# Designing a minibinder against FliS

The binder covers a largely helical surface of FliS, the flagellar export chaperone from Brevibacillus. Leucine, isoleucine and aromatic side chains make this surface mostly hydrophobic, with polar and acidic groups around it. The 64-residue minibinder lays two helices and a C-terminal tail across it.

Target sequence: MNQYAVSNPYMKNSIETASPSKLLLMLFDGAIKYTKLAIQATEKNNVQDAHRYNVRVQDIFDELMATLDFSYPISKELYSLYEYMNYRMAEGNMKKDVAPLNEVLAFLLEYKAVWAETALKEKAHG

Starting binder: MLSRSQAFKLFLRRLRRAAAVVASASSSSSSSEEEEELRDFFEDFVEMLRAQSLNLRTGTRPRR

Predicted complex (target, then binder):
């Protein structure tokens, strides 16, 4: 779909730059999806699925933390947020407790809602 | 005495307020210094998201 990903920096501020934001949104959508699945599996006492979905979410947070650009002041707070959510996912998995998982889901939904109200929405959704 | 959870709720609310400032026309003239700080904060957020999105595509892992 996005064969124009190889573009000059000037094109990043146009419609063509939606591709980078789309990848980030796909990771957040994945984190939301797998957190919901981990909650459901935990409630059903499906230990194998609860762990599998939880680890997937932790992997996404690890990727988000690793790809932050610390030349921006806000990145320290975002890193701390991702680290906290990762810790809460691990805690919920270890204790088989949905409360930490529900907190992570609430943060993910609130954070994604900010994007929906921003210029990134135009670039991510076309 | 803020917990980690409460601190992050405040951070996300600051982001939402910043998004509202950017979306509103109230910053056209005589805007408060607080509103200008929120606008700068949100612009940094948006630019960081663009940089992070590119890092994801290229597999780049910058230093923290």
């Amino acid at each position: 779909m996005n064969q124009y990903a190889v573009s000059n920096p000037y094109m990043k501020n146009s419609i063509e730059t939606a591709s980078p934001s789309k990848l980030l949104l796909m990771l957040f959508d994945g984190a939301i999806k797998y957190t919901k699945l981990a909650i459901q599996a935990t409630e059903k006492n499906n230990v194998q699925d609860a762990h599998r979905y939880n680890v997937r979410v932790q992997d996404i947070f690890d990727e988000l933390m690793a790809t932050l650009d610390f030349s921006y002041p806000i990145s320290k707070e975002l890193y701390s947020l991702y680290e906290y959510m990762n810790y809460r996912m691990a805690e919920g998995n270890m204790k088989k407790d949905v409360a930490p998982l529900n907190e992570v889901l609430a943060f993910l939904l609130e954070y994604k809602a900010v994007w929906a109200e921003t210029a990134l929405k135009e670039k991510a959704h076309g | 005495m803020l917990s980690r959870s409460q601190a992050f709720k405040l951070f996300l609310r600051r982001l939402r307020r910043a998004a509202a400032v950017v979306a509103s026309a109230s910053s056209s003239s005589s805007s408060s210094e607080e509103e200008e700080e929120l606008r700068d904060f949100f612009e940094d957020f948006v630019e960081m998201l663009r940089a992070q999105s590119l890092n994801l595509r290229t597999g780049t892992r910058p230093r923290r």

All complexes here are computed, so every binding outcome is a prediction rather than a measurement. Each candidate carries substitutions in the binder and is compared with the current lead, initially the starting design.

## Candidate 1: aspartate 44 to glutamate, methionine 48 to alanine

Q: How do these two substitutions in the second helix affect the design?

A: The candidate is a better predicted binder and becomes the current lead. Asp44 only grazes the target, whereas the longer Glu44 rests against target Pro73 and Ile74 and hydrogen bonds to the Ile74 backbone. Ala48 keeps methionine's contact with target Tyr72 but gives up Leu68, Ile74 and Leu78. The new hydrogen bond may outweigh that lost packing, though neither substitution is tested alone.

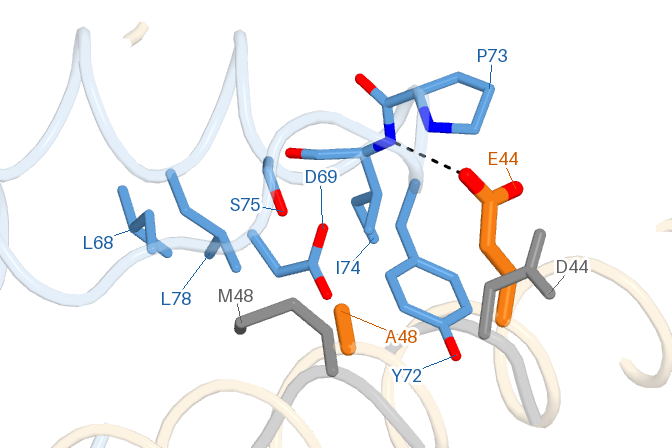
Aspartate 44 to glutamate and methionine 48 to alanine near target Tyr72, Pro73 and Ile74, with old side chains gray, new ones orange and target residues blue. Each close-up shows one of several predicted models, with close polar atoms joined by dashes; the text follows the consensus of the predictions, so the two can differ.

## Candidate 2: leucine 49 to phenylalanine, leucine 56 to phenylalanine

Q: What happens when two leucines of the second helix become aromatic?

A: Predicted binding is weaker. Phe49 keeps target Leu24 and Trp115 and adds Ser21, while Phe56 meets the same Leu24, Leu27, Glu63 and Thr67 as leucine. Elsewhere some contacts form, but binder Leu15 leaves target Tyr111, and the tail's Pro62 and Arg64 leave target Thr67 and Phe70. The bulkier rings may shift the binder's seating.

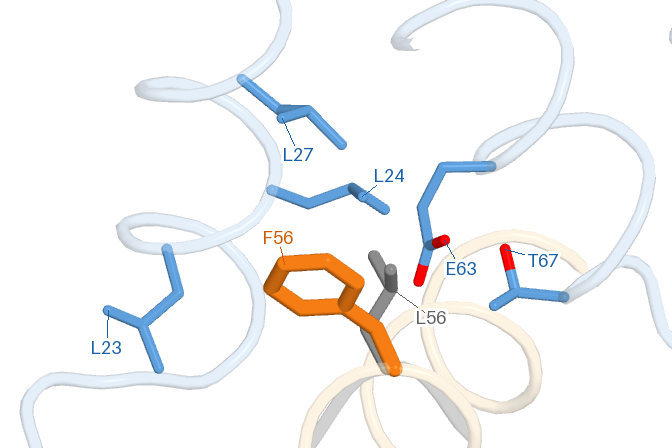
Leucine 56 to phenylalanine beside target Leu24, Leu27, Glu63 and Thr67.

## Candidate 3: glutamate 44 to aspartate, phenylalanine 45 to glutamine

Q: How does the second helix respond to these neighboring changes?

A: The candidate ranks far worse, and the model cannot place it reliably on the target. In the current lead, Glu44 bonds to the target backbone and Phe45 sits among target Ile74, Leu78, Tyr111 and Val114. Polar glutamine is a poor match for that hydrophobic setting and is the likelier cause, but the return to aspartate may contribute.

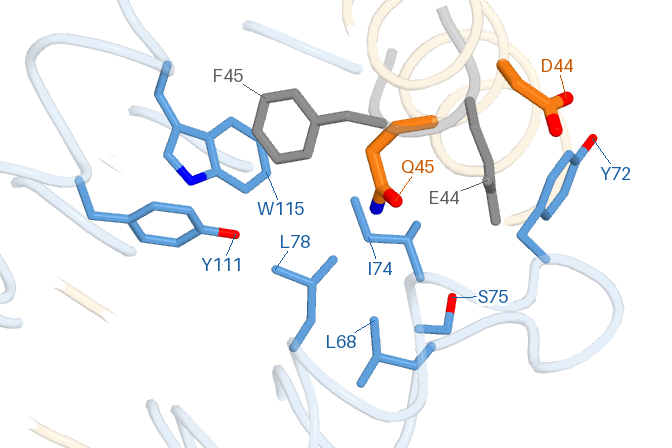
Glutamate 44 to aspartate and phenylalanine 45 to glutamine, overlaid on the earlier pose near target Ile74, Leu78 and Tyr111.

## Candidate 4: arginine 50 to serine

Q: What does a short, neutral side chain do at this second-helix position?

A: The substitution is predicted to be tolerated, leaving the current lead in place. Arginine merely brushes target Lys123, and serine is similarly loose near target Thr17, Ala18 and Ser19. Binder Arg64 also slips off target Phe70 and Tyr79 without evident cost.

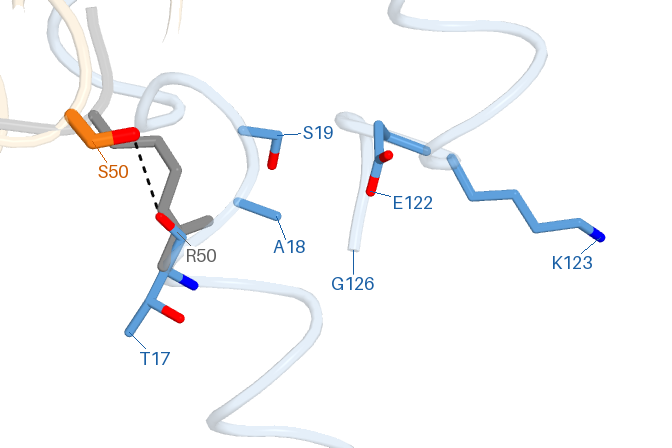
Arginine 50 to serine near target Thr17, Ala18, Ser19 and Lys123.

## Candidate 5: serine 53 to alanine

Q: Does this hydroxyl in the second helix matter?

A: The candidate ranks about the same and is not kept. Ser53 hydrogen bonds to the backbone of target Pro20 and touches Pro20 and Leu24. Alanine retains only the packing against Pro20, suggesting that the bond adds little, perhaps because water can replace it.

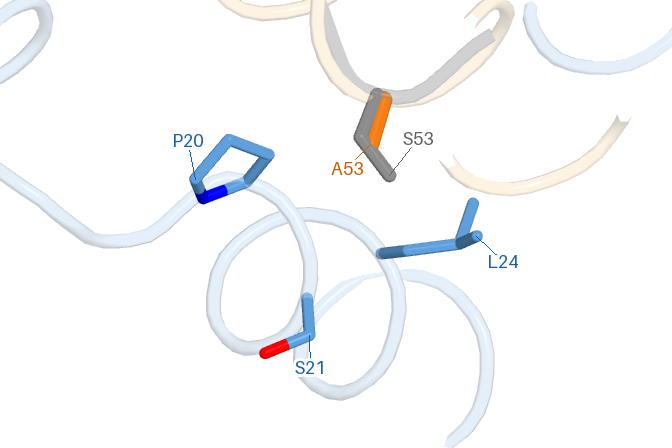
Serine 53 to alanine beside target Pro20, Ser21 and Leu24.

## Candidate 6: alanine 23 to serine, leucine 56 to phenylalanine

Q: What follows from these substitutions, one in each helix?

A: This candidate is predicted to bind more weakly. Position 23 hardly reaches the target with either side chain. Phe56 keeps target Leu27, Glu63 and Thr67 but loses Leu24, and the tail's Pro62 and Arg64 lose packing again. Since candidate 2 shares Phe56, the ring is the natural suspect, although it is never tested alone.

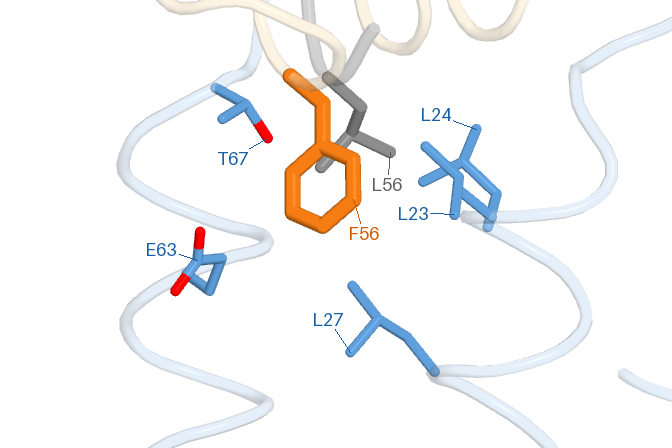
Leucine 56 to phenylalanine near target Leu24, Leu27, Glu63 and Thr67.

## Candidate 7: arginine 64 to histidine

Q: How sensitive is the design to its last residue?

A: Predicted binding is essentially unchanged, so arginine stays. Arg64 lies against target Phe70 and Tyr79 and hydrogen bonds to Tyr79, while histidine finds no lasting partner. A salt bridge from binder Arg16 to target Glu110 also disappears. A mobile chain end may gain little from its contacts.

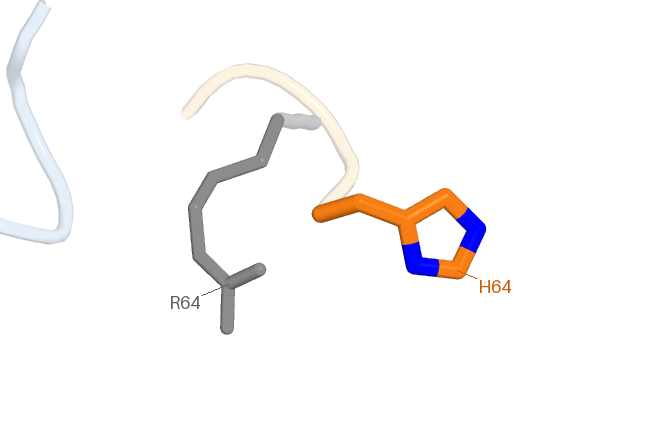
Arginine 64 to histidine, with the old binder overlaid on the new pose and no target residue close enough to show.

## Candidate 8: serine 26 to alanine

Q: What is the effect of this change in the loop between the helices?

A: The ranking hardly moves, and the current lead stands. Neither side chain holds a contact with the target, so removing the hydroxyl plausibly leaves the interface alone.

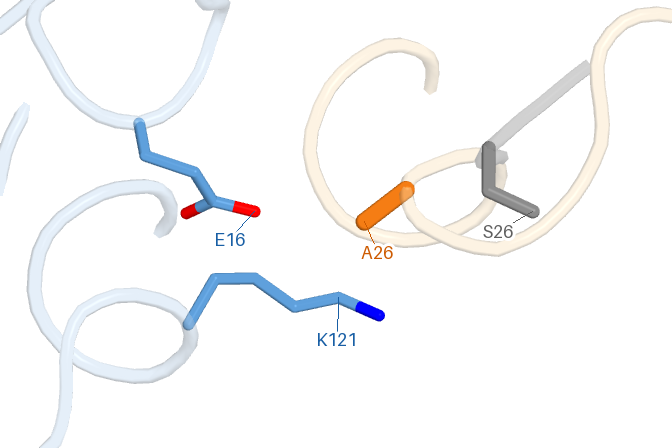
Serine 26 to alanine, with the old binder overlaid on the new pose, alongside target Glu16 and Lys121.

## Candidate 9: phenylalanine 8 to glycine

Q: What happens when this first-helix side chain is removed entirely?

A: The candidate is predicted to bind more tightly and becomes the current lead. Phe8 presses against target Ser80, Leu81, Tyr84 and Phe107, whereas glycine only skims Leu81 and Phe107. Its neighbors gain, however. Binder Arg4 forms a salt bridge with target Glu83 and a hydrogen bond to the Ser80 backbone, and binder Ser5 settles against target Tyr84. Glycine usually destabilizes helices, but here removing the ring may let the helix approach more closely.

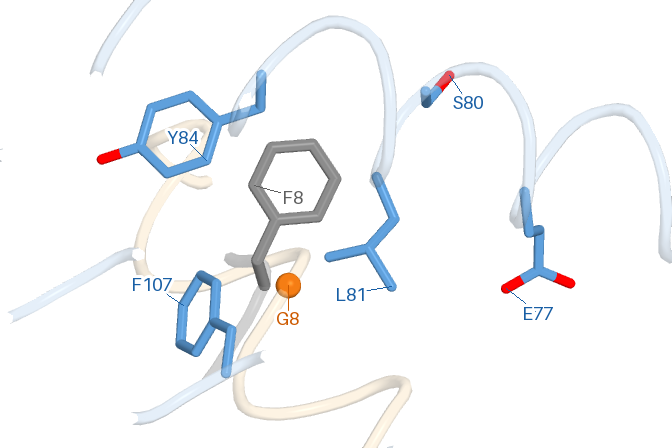
Phenylalanine 8 to glycine beside target Ser80, Leu81, Tyr84 and Phe107.

## Candidate 10: glutamate 47 to arginine

Q: How does this charge reversal in the second helix fare?

A: It is predicted to be tolerated and is not carried forward. Both side chains lean on target Tyr72, probably through their aliphatic stems, which would make the charge secondary. Binder Arg57 gains a hydrogen bond to the target's Ala18 backbone without apparent benefit.

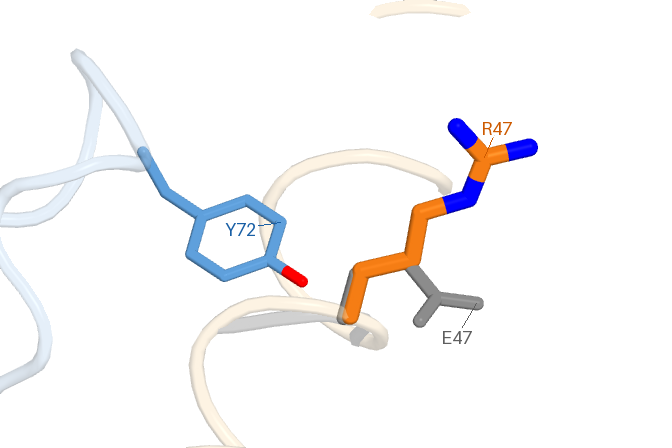
Glutamate 47 to arginine beside target Tyr72, with the old binder overlaid on the new pose.

## Candidate 11: leucine 49 to glycine

Q: What does removing this second-helix side chain do?

A: Predicted binding stays about level, and leucine is retained. Leu49 nestles against target Leu24 and Trp115, while glycine makes only glancing contact with Pro20 and Leu24. Binder Arg16 also leaves target Val114. The contacts do not explain why losing this hydrophobic packing costs so little.

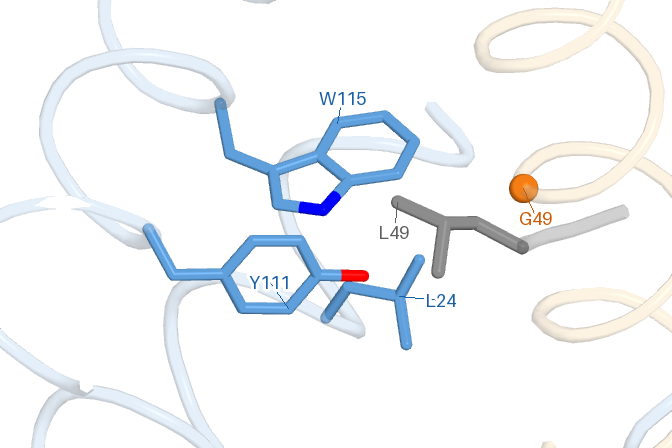
Leucine 49 to glycine near target Leu24, Tyr111 and Trp115.

## Candidate 12: phenylalanine 11 to leucine, serine 53 to alanine

Q: How does the design take a smaller side chain in each helix?

A: It ranks alongside the current lead without replacing it. Leu11 keeps target Glu77 and Leu81 but loses Ile74 and Leu78. In this lead Ser53 hydrogen bonds to target Ser21, and alanine exchanges that for packing against Pro20 and Leu24. The remaining nonpolar contact may be sufficient.

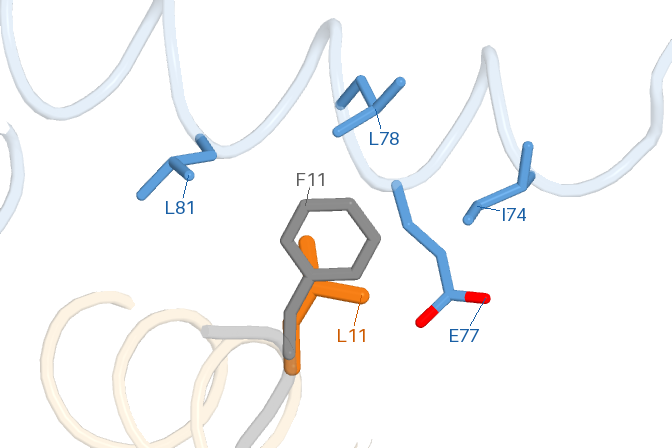
Phenylalanine 11 to leucine near target Ile74, Glu77, Leu78 and Leu81.

## Candidate 13: valine 46 to alanine

Q: Does trimming this second-helix residue make a difference?

A: The prediction is much the same, so valine stays. Val46 touches target Ala18, which alanine no longer reaches consistently. Such a small contact with a target loop probably contributes little.

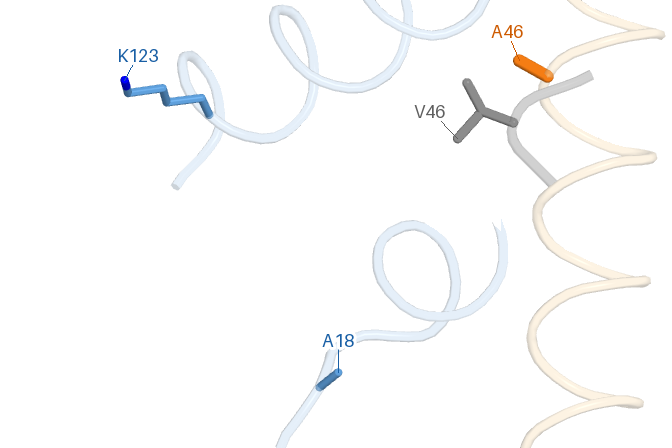
Valine 46 to alanine near target Ala18 and Lys123.

## Candidate 14: phenylalanine 11 to leucine

Q: What does this first-helix substitution do alone?

A: It is predicted to be tolerated, and the current lead remains. Leucine keeps target Glu77, Leu78 and Leu81, losing only Ile74 of phenylalanine's partners. Together with candidate 12, this suggests that position 11 does not need an aromatic ring.

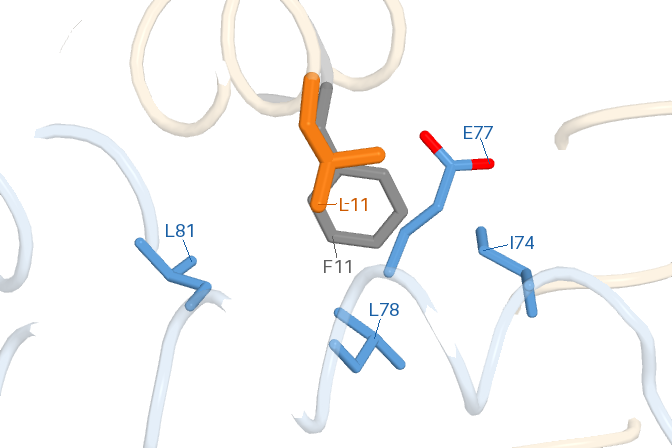
Phenylalanine 11 to leucine beside target Ile74, Glu77, Leu78 and Leu81.

## Candidate 15: serine 5 to alanine, alanine 48 to lysine

Q: How do these changes in the first and second helices play out?

A: The result is a much poorer predicted binder. Ala5 still touches target Tyr84 but loses serine's hydrogen bond to Glu103. Lys48 keeps target Tyr72 and reaches Ile74, bringing a charge toward the hydrophobic patch that Met48 once covered. Binder Phe42 also leaves target Thr118. The lost bond, the poorly accommodated charge or both could be responsible.

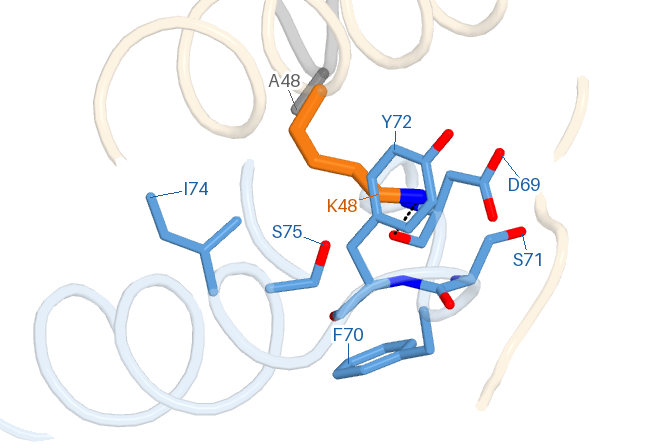
Alanine 48 to lysine near target Asp69, Tyr72 and Ile74.

## Candidate 16: alanine 20 to glutamate, serine 26 to alanine

Q: What comes of changing the first helix and the adjoining loop together?

A: Predicted binding shows no real change, and neither substitution is kept. Neither position engages the target persistently, before or after, so the new charge probably stays in solvent.

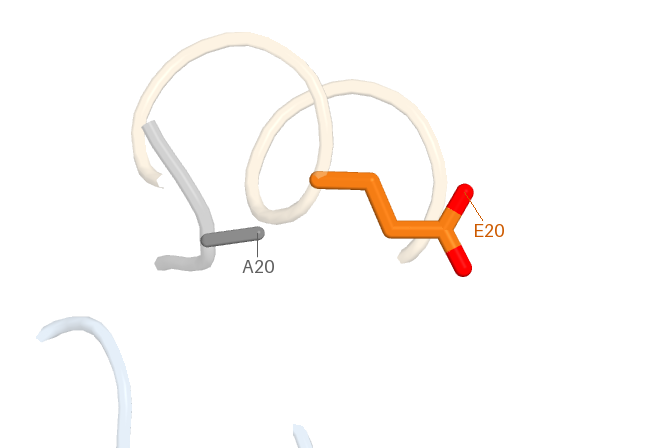
Alanine 20 to glutamate, with no target residue close enough to show.

## The final design

Candidate 9 is the best overall, ranking better than the start with a confidently predicted interface. It carries phenylalanine 8 to glycine, aspartate 44 to glutamate and methionine 48 to alanine.

Final binder: MLSRSQAGKLFLRRLRRAAAVVASASSSSSSSEEEEELRDFFEEFVEALRAQSLNLRTGTRPRR

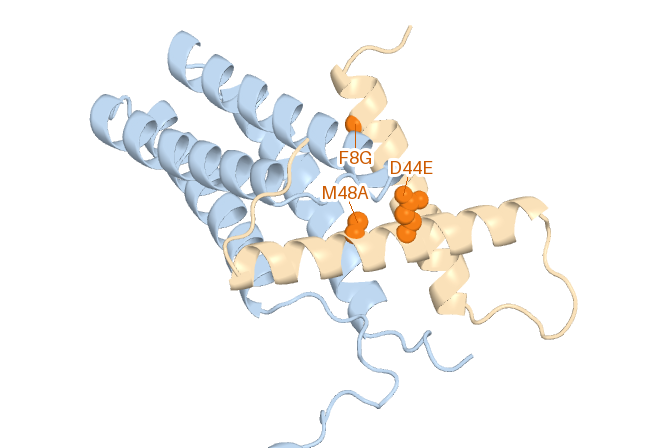
The final complex, with the target pale blue, the binder pale orange and side chains that differ from the start as orange spheres.

## What this target wants from a binder

The predictions favor a hydrophobic core with polar anchors around it. Binder Phe45 covers target Ile74, Leu78 and Tyr111, position 11 accepts phenylalanine or leucine, and Leu56 suits target Leu24 and Leu27. Binder Leu12 and Leu15 extend the core, and Gln52 and Asn55 hydrogen bond to target Thr67, though these four are never varied.

Glycine is favored over phenylalanine at position 8, with binder Arg4 reaching target Glu83 and Ser5 bonding to target Glu103. So is the pairing of Glu44, long enough to reach the target's Ile74 backbone, with a small Ala48. Binder positions 20, 26, 46, 47, 50, 53 and 64 tolerate the changes tried, and position 49 even accepts glycine.

On the evidence of paired substitutions, the predictions argue against a polar residue at 45, an aromatic ring at 56, and lysine at 48 combined with loss of the Ser5 hydroxyl.